The target is a DUF2958 domain-containing protein from Spirochaetota, possibly a single domain of it.

Target sequence: MILLPLEIEEQIPLLYSTENYKPENVSVIIKYFYPCGSATWYVTEYSPADKLFFGFAELLRGEGELGYFSLAELSNFKDKYGIGIERDVNFSGCLLQVILNGKRP

Starting nanobody, numbered sequentially along the chain: EVQLVESGGGLVQAGGFLRLSCELRGSTLSLYGMAWFRQAPGKEREFVAGMILIIEYAEFVKGRFTISRDNAKSTVYLQMSSLKPEDTAIYFCARVRAGSLSVEPSGFKYWGRGTQVTVSS

Modelled complex:
Amino acid sequence: MILLPLEIEEQIPLLYSTENYKPENVSVIIKYFYPCGSATWYVTEYSPADKLFFGFAELLRGEGELGYFSLAELSNFKDKYGIGIERDVNFSGCLLQVILNGKRP
Amino acid sequence: EVQLVESGGGLVQAGGFLRLSCELRGSTLSLYGMAWFRQAPGKEREFVAGMILIIEYAEFVKGRFTISRDNAKSTVYLQMSSLKPEDTAIYFCARVRAGSLSVEPSGFKYWGRGTQVTVSS
């Protein structure tokens, strides 16, 4: 599947552009997930030049934190069964505060 | 403050065994996102084994090493067998940056001081 369609890429704020905003004023645009586990990535910013995301990543439930991760890392990952990271096409967005408060839409 | 403390290195003969330990101290973080790297003199740090999203091994491991963890001891292990002189290096424990799935050193935020492994012929 395509992890970053062009129309979605154009909607994501540039990297660092929301760093001075409170979480209740920061939108989460994309949700990525690993289908064979609980790992999720919630994206708030993107740099087309560096192909680098910023957002909230949770590789293990309860261990989520804000950080940077690249489009290449997500796109290139495959487990031993050939299963990779997917984009949640049913994700309709949320505020970052919702994620930081513990909800996982 | 996160601290990674490696131990278990030493001198062993070719064909021998060692178990390296990496204790995660001063943190409430789980042992996910942990990896072992090594660095031989004059070479770059290279990935050996990781427990990031899934367990992964570098190609040169070829089934000789096993990564594992003991959550009760906050410790990650590297069980090394069939050791070769080319395995001689300083071995480092590392913890990923939030969200990174990279096996390159740049994907890791926290590093231990390393433990020396020397394999004699």

All structures and binding effects here come from computation, not from measurement.

The first mutant changes I52R in the nanobody's CDR2 and A98H and S102F in CDR3. Ile52 grazes target Leu59, while Ala98 and Ser102 rest against target Glu65 and Glu73. Is it predicted to bind more strongly than the incumbent, the best design so far? No, it appears to bind far more weakly, and no reliable pose emerges. All three side chains grow, so crowding is plausible, though none can be singled out. The starting design stays.

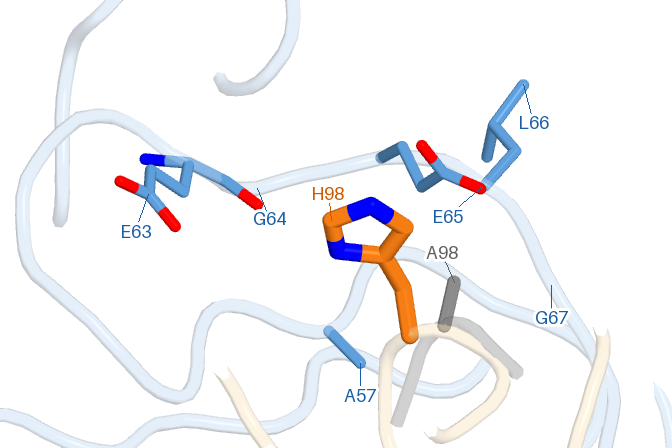
A98H near target Glu63, Glu65 and Gly67, with the old side chain gray, the new one orange and target residues blue. Only one of the repeated predictions is pictured each time, with dashes for its possible hydrogen bonds; the text follows the consensus of the predictions, so the two can differ.

CDR2's Ile54 lies against target Phe77 and Asp79, and Ser102 against target Glu73. Would I54Y with S102F alter binding? Yes, the prediction is far weaker, with no settled placement. Either aromatic ring may be too bulky, and since S102F features in both mutants so far, I54Y cannot be judged alone.

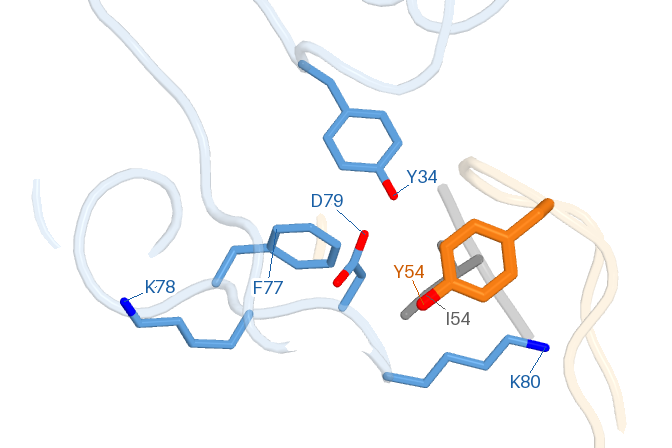
I54Y beside target Tyr34, Phe77 and Asp79.

In CDR1, Leu29 brushes target Glu63 and Tyr32 leans on target Leu60. Is L29S with Y32F an upgrade? No, it is predicted to be a sideways move, and is not kept. Ser29 makes no lasting contact, while Phe32, lacking the hydroxyl, reaches target Leu59, Leu60 and Glu63. Binder Thr28 gains a hydrogen bond to Glu63 as Ser30 loses its backbone bond there, so gains and losses may cancel.

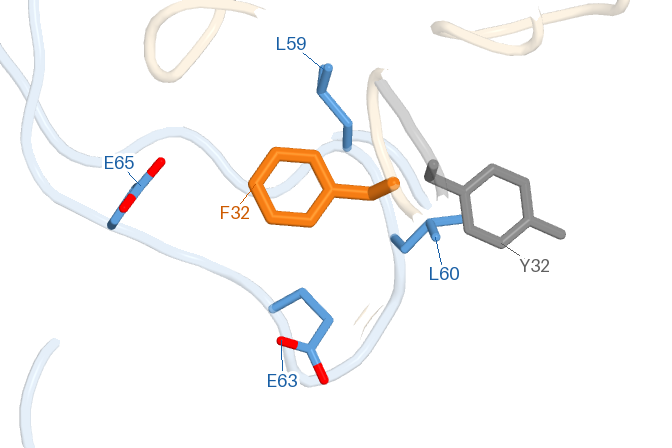
Y32F with target Leu59, Leu60 and Glu63.

Tyr32 still meets target Leu60, and the backbone of CDR3's Gly99 hydrogen-bonds to target Trp41. Is a mutant with Y32G and G99R predicted to bind more strongly? No, far more weakly, and it cannot be placed with confidence. Removing the ring probably sacrifices hydrophobic contact, and arginine may not fit where the backbone comes so close to the target.

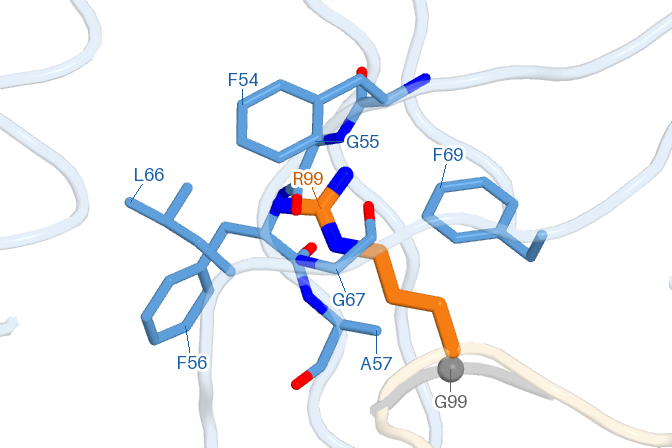
G99R overlaid on the earlier design's pose, near target Ala57, Leu66, Gly67 and Phe69.

Now L29S and Y32F return alongside L31I. Leu29 skims target Glu63, Tyr32 touches target Leu60, and Leu31 has no consistent partner. Would this combination bind any differently? Yes, it is expected to bind more strongly, and all three changes enter the incumbent. Ser29 stays clear of the target, Phe32 again meets Leu59, Leu60 and Glu63, and Ile31 just reaches Leu60. Because the other two changes were neutral together, L31I makes the difference in this setting. Its faint contact explains little; branching near the backbone may help shape the loop.

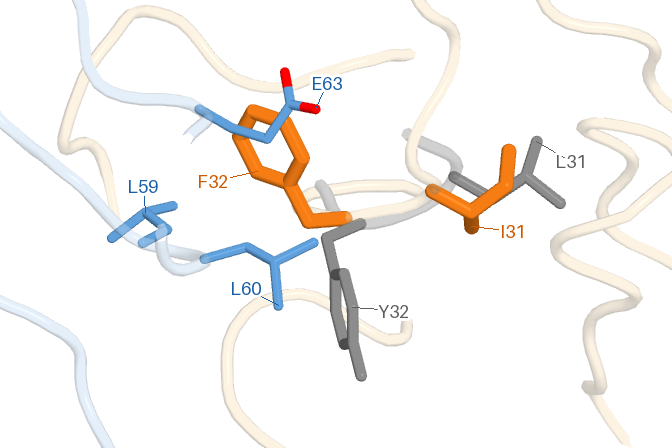
Y32F and L31I facing target Leu59, Leu60 and Glu63.

CDR2's Leu53 nestles against target Tyr34 and Phe77, and Ala98 against target Glu65. Is L53G with A98W an upgrade? No, it is a large predicted downgrade, with no trustworthy pose. Glycine strips a hydrophobic side chain from an aromatic patch, and tryptophan puts a double ring where a methyl group sat. Either could be enough.

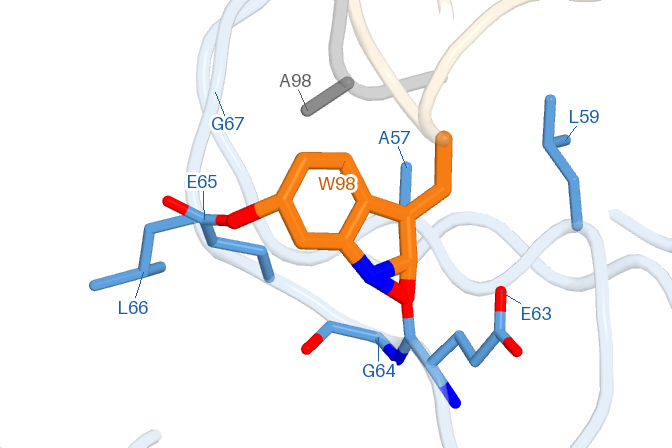
A98W among target Ala57, Leu59, Glu65 and Gly67.

The next changes are L53V, A98E and S100T. Leu53 contacts target Tyr34 and Phe77, Ala98 contacts target Glu65, and CDR3's Ser100 hydrogen-bonds to target Glu73. Is stronger binding predicted? No, it appears much weaker, and the placement is uncertain. Glu98 would bring negative charge up to Glu65, valine has less reach than leucine, and threonine's extra methyl might disturb the hydrogen bond.

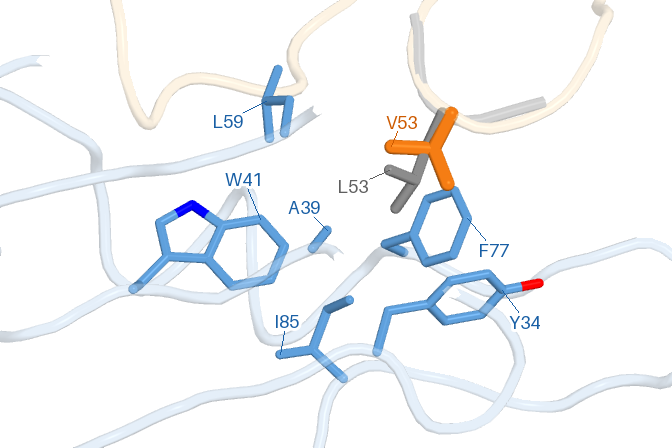
L53V overlaid on the earlier design's pose, near target Tyr34, Trp41 and Phe77.

CDR1's Ser30 touches and hydrogen-bonds to target Glu63. CDR3's Leu101 sits against target Trp41, Phe77 and Ile85, with a backbone hydrogen bond to Glu73. Would S30T with L101P alter binding? Yes, modelled binding is stronger, and both changes are kept. Thr30 preserves the bond to Glu63 and adds contact with Leu60. Pro101 gives up Trp41 and, having no amide hydrogen, the backbone bond, but fits against Glu73, Leu74, Phe77 and Ile85. Binder Ile54 also picks up target Tyr34. An added methyl and a stiffer CDR3 may both help, though their shares are unknown.

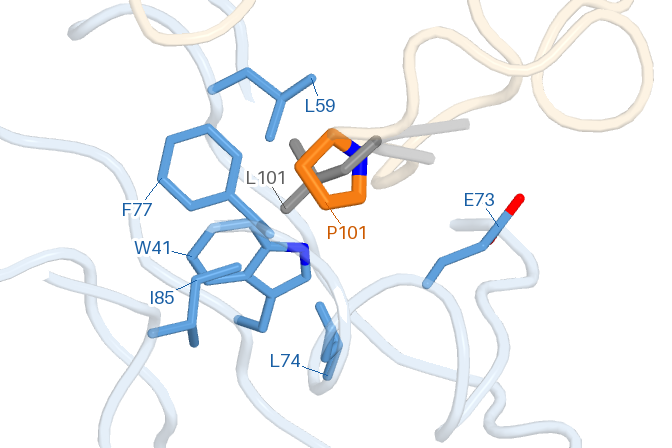
L101P amid target Trp41, Glu73, Leu74, Phe77 and Ile85.

Thr28 in CDR1 has no regular target contact, and Ala98 still adjoins target Glu65. Is T28N with A98P an upgrade? Yes, a predicted upgrade, and this mutant becomes the incumbent. Asn28 lightly touches target Glu63, Pro98 stays against Glu65, and binder Phe32 loses target Leu59. These contacts hardly explain the gain. Compact proline may hold CDR3 in a useful shape, but it is not tested apart from Asn28.

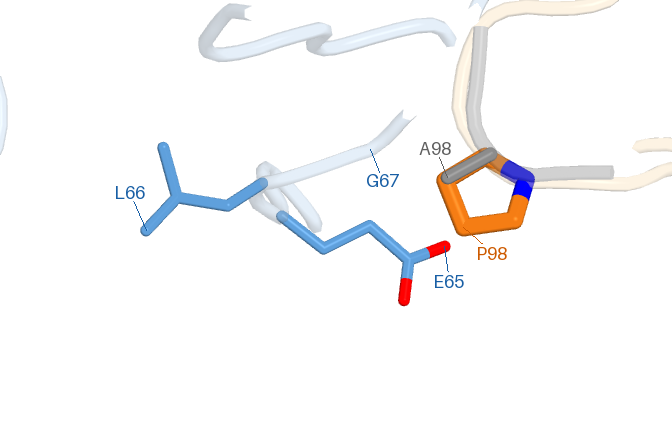
A98P alongside target Glu65, Leu66 and Gly67.

Pro101 occupies the patch formed by target Glu73, Leu74, Phe77 and Ile85, and Ser102 now only grazes Glu73. Are P101Y and S102R predicted to strengthen binding? No, it appears far weaker, and no dependable pose is found. Arginine could in principle pair with Glu73, but the two large side chains may overfill the site, and proline's constraint is gone.

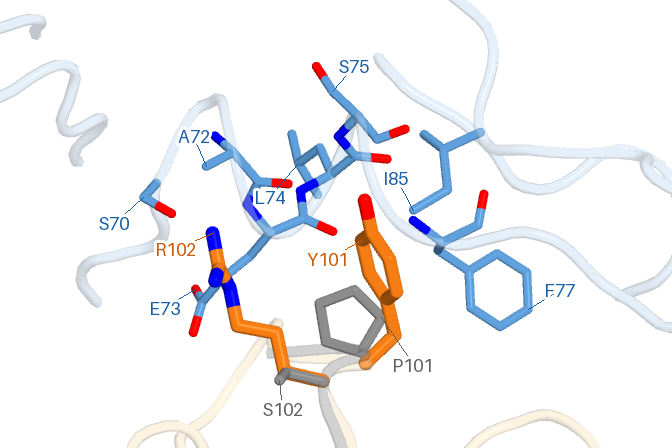
P101Y and S102R overlaid on the earlier design's pose, near target Glu73, Leu74 and Phe77.

Thr30 hydrogen-bonds to target Glu63, Ile54 contacts target Tyr34, Phe77 and Asp79, and CDR3's Val96 brushes target Leu59. Would T30G, I54L and V96R together bind any differently? Yes, far more weakly by prediction, with the pose unresolved. Glycine removes the hydroxyl suited to Glu63, and arginine places a long, charged chain near a hydrophobic residue. The milder I54L cannot be assessed in such company.

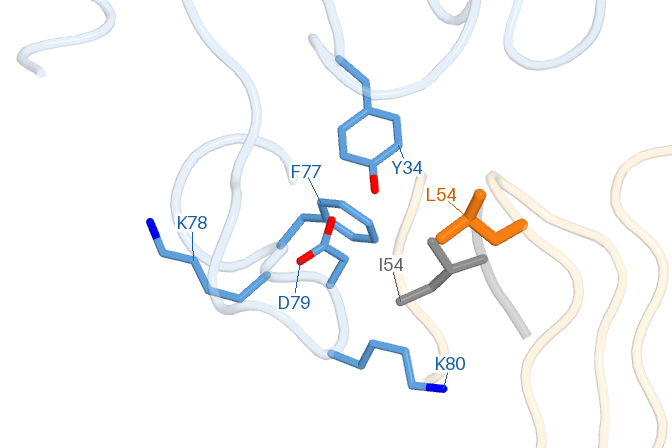
I54L next to target Tyr34, Phe77 and Asp79.

Asn28 skims target Glu63, Ser100 hydrogen-bonds to target Glu73, and Pro101 adjoins target Glu73, Leu74, Phe77 and Ile85. Is the combination of N28G, S100I and P101F an upgrade? No, it is a steep predicted downgrade, lacking a credible pose. Isoleucine cannot replace serine's side-chain hydrogen bond, and phenylalanine, like tyrosine, may be too broad at 101.

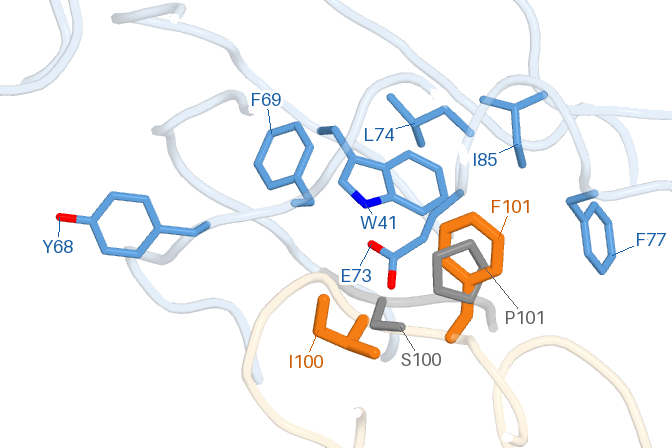
P101F and S100I near target Trp41, Phe69, Glu73 and Phe77.

Another mutant carries I54T, G99V and S100R. Ile54 meets target Tyr34, Phe77 and Asp79, while Gly99 and Ser100 hydrogen-bond to target Trp41 and Glu73 respectively. Is it predicted to bind more strongly? No, much more weakly, and its position on the target is unclear. Threonine offers less hydrophobic surface, and valine and arginine add bulk where the loop seems to need small residues, even with Glu73's negative charge nearby.

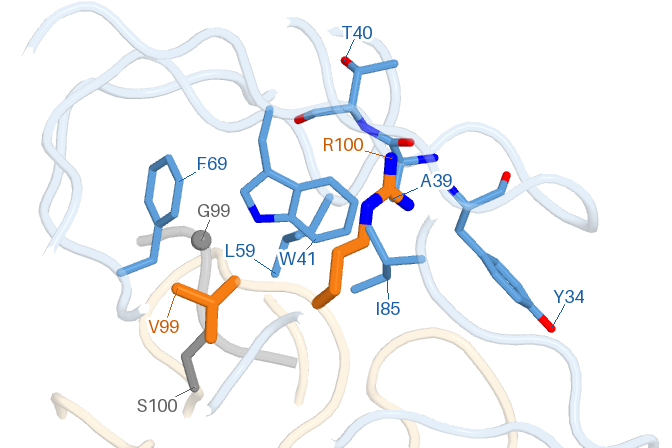
G99V and S100R overlaid on the earlier design's pose, near target Tyr34, Trp41 and Leu59.

In the incumbent, CDR3's Arg97 forms a salt bridge with target Glu73 and a hydrogen bond to the backbone of target Tyr68. Pro101 lies against Glu73, Leu74, Phe77 and Ile85. Would R97K with P101M alter binding? Yes, computed binding is far weaker. Met101 reaches Trp41, Leu74, Phe77 and Ile85, much as leucine did, but Lys97 holds no stable contact. Positive charge alone probably cannot replace arginine's branched set of hydrogen-bond donors, although losing proline may also matter.

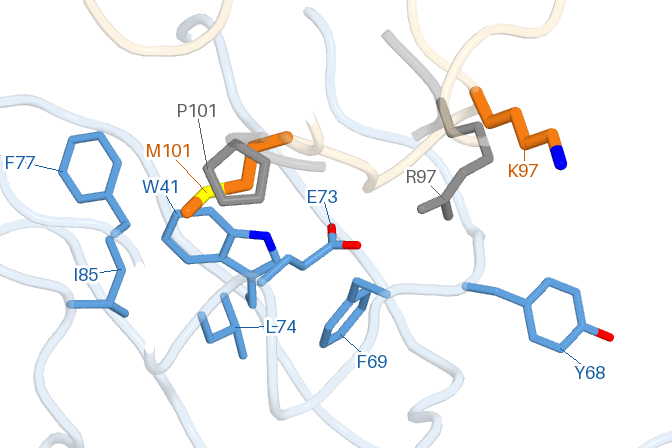
P101M and R97K with target Tyr68, Glu73, Leu74 and Phe77.

Ile54 rests on target Tyr34, Phe77 and Asp79, and Pro98 on target Glu65. Is I54Q with P98L an upgrade? No, it is a major predicted downgrade. The binder shifts, leaving Gln54 only grazing target Leu60, while Leu98 contacts target Ala57, Glu65 and Gly67 and bonds through its backbone to Trp41. Binder Arg69 gains a salt bridge to target Glu63, and Phe32 trades Leu60 for Leu59 and Glu65. However, Thr30 loses its bond to Glu63, and Leu53 loses a contact with Trp41. The new contacts apparently cannot repay the disruption of the original fit.

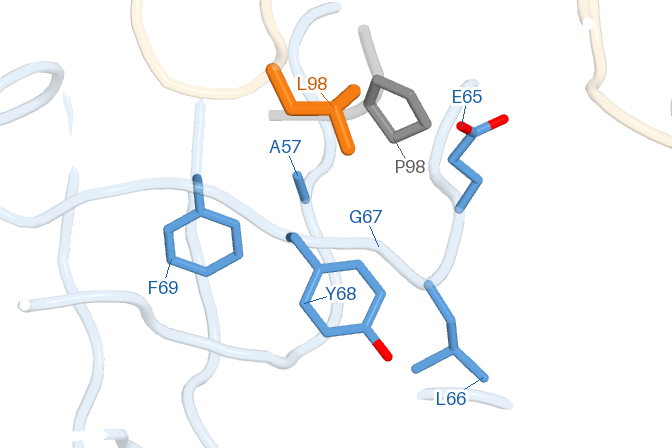
P98L beside target Ala57, Glu65 and Gly67.

Ile31 lightly touches target Leu60, and Gly99 bonds through its backbone to target Trp41. Is the I31L and G99Y mutant predicted to bind more strongly? No, it appears far weaker, with no convincing pose. I31L undoes an earlier gain, but leucine there was compatible with a defined interface in the starting design, so a ring replacing glycine is the likelier main cause.

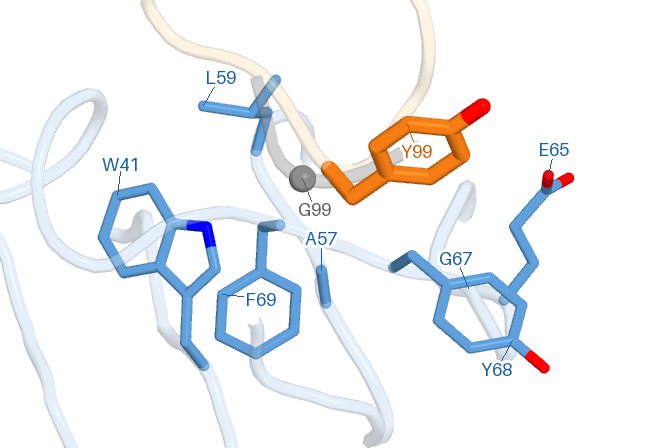
G99Y among target Trp41, Ala57, Gly67 and Phe69.

Leu53 now contacts target Tyr34, Trp41, Leu59 and Phe77, and Gly99 retains its bond to Trp41. Would L53M with G99L bind any differently? Yes, it is expected to bind much more weakly, and cannot be reliably positioned. Methionine is a fairly gentle substitute for leucine, so suspicion again leans toward the added side chain at 99.

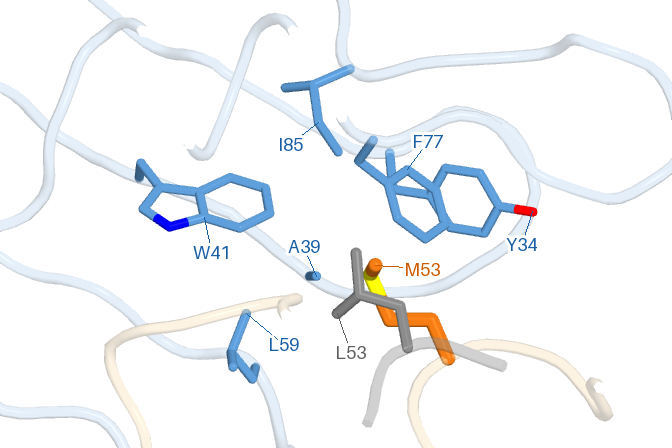
L53M surrounded by target Tyr34, Trp41, Leu59 and Phe77.

With Leu53 in that same hydrophobic patch and Gly99 bonded to target Trp41, is L53P with G99V an upgrade? No, it is a large predicted downgrade, and the pose is again undetermined. Proline shortens the side chain and could distort CDR2, while valine may crowd CDR3's approach to the target.

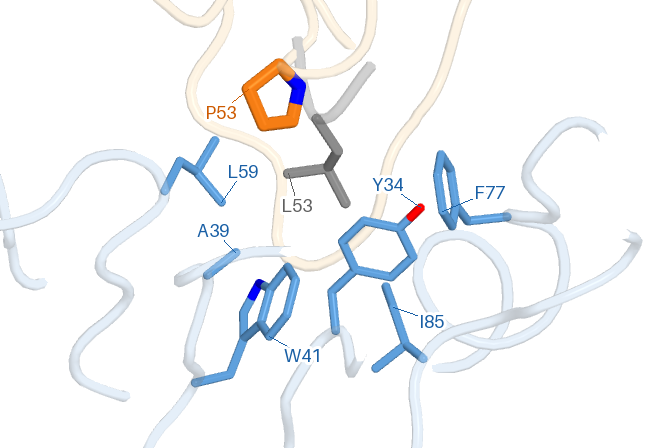
L53P overlaid on the earlier design's pose, near target Tyr34, Trp41, Leu59 and Phe77.

The best design overall carries T28N, L29S, S30T, L31I, Y32F, A98P and L101P. It is predicted to bind far more strongly than the starting nanobody, with a confidently modelled interface.

Final sequence: EVQLVESGGGLVQAGGFLRLSCELRGSNSTIFGMAWFRQAPGKEREFVAGMILIIEYAEFVKGRFTISRDNAKSTVYLQMSSLKPEDTAIYFCARVRPGSPSVEPSGFKYWGRGTQVTVSS

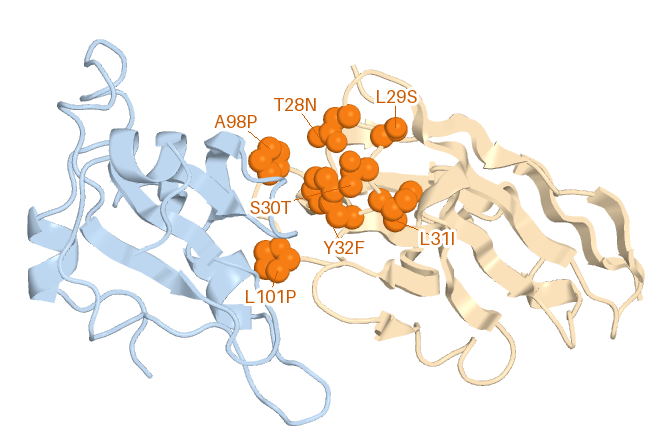
The final complex, with the target pale blue, the binder pale orange and the side chains that differ from the start as orange spheres.

The predictions favor covering the target's hydrophobic surface with moderately sized nonpolar side chains: Leu53 against Tyr34, Trp41, Leu59 and Phe77, Ile54 against Tyr34, Phe77 and Asp79, and Pro101 against Leu74, Phe77 and Ile85. Near target Leu60, they favor isoleucine at 31, with an aromatic ring at 32. The target's glutamates suit well-placed hydrogen-bond donors: Thr30 for Glu63, and Ser100 and Arg97 for Glu73, with the arginine also reaching the backbone of Tyr68. CDR3 fares best when compact, with proline at 98 beside target Glu65 and glycine at 99 bonding to target Trp41.

The predictions disfavor any of the side chains tried at 99, bulky or acidic residues at 98, aromatic rings at 101, large residues at 100 and 102, and replacing Leu53, Ile54 or Arg97. Since every mutant combines several changes, these warnings are inferences, and the most often repeated is to keep Gly99.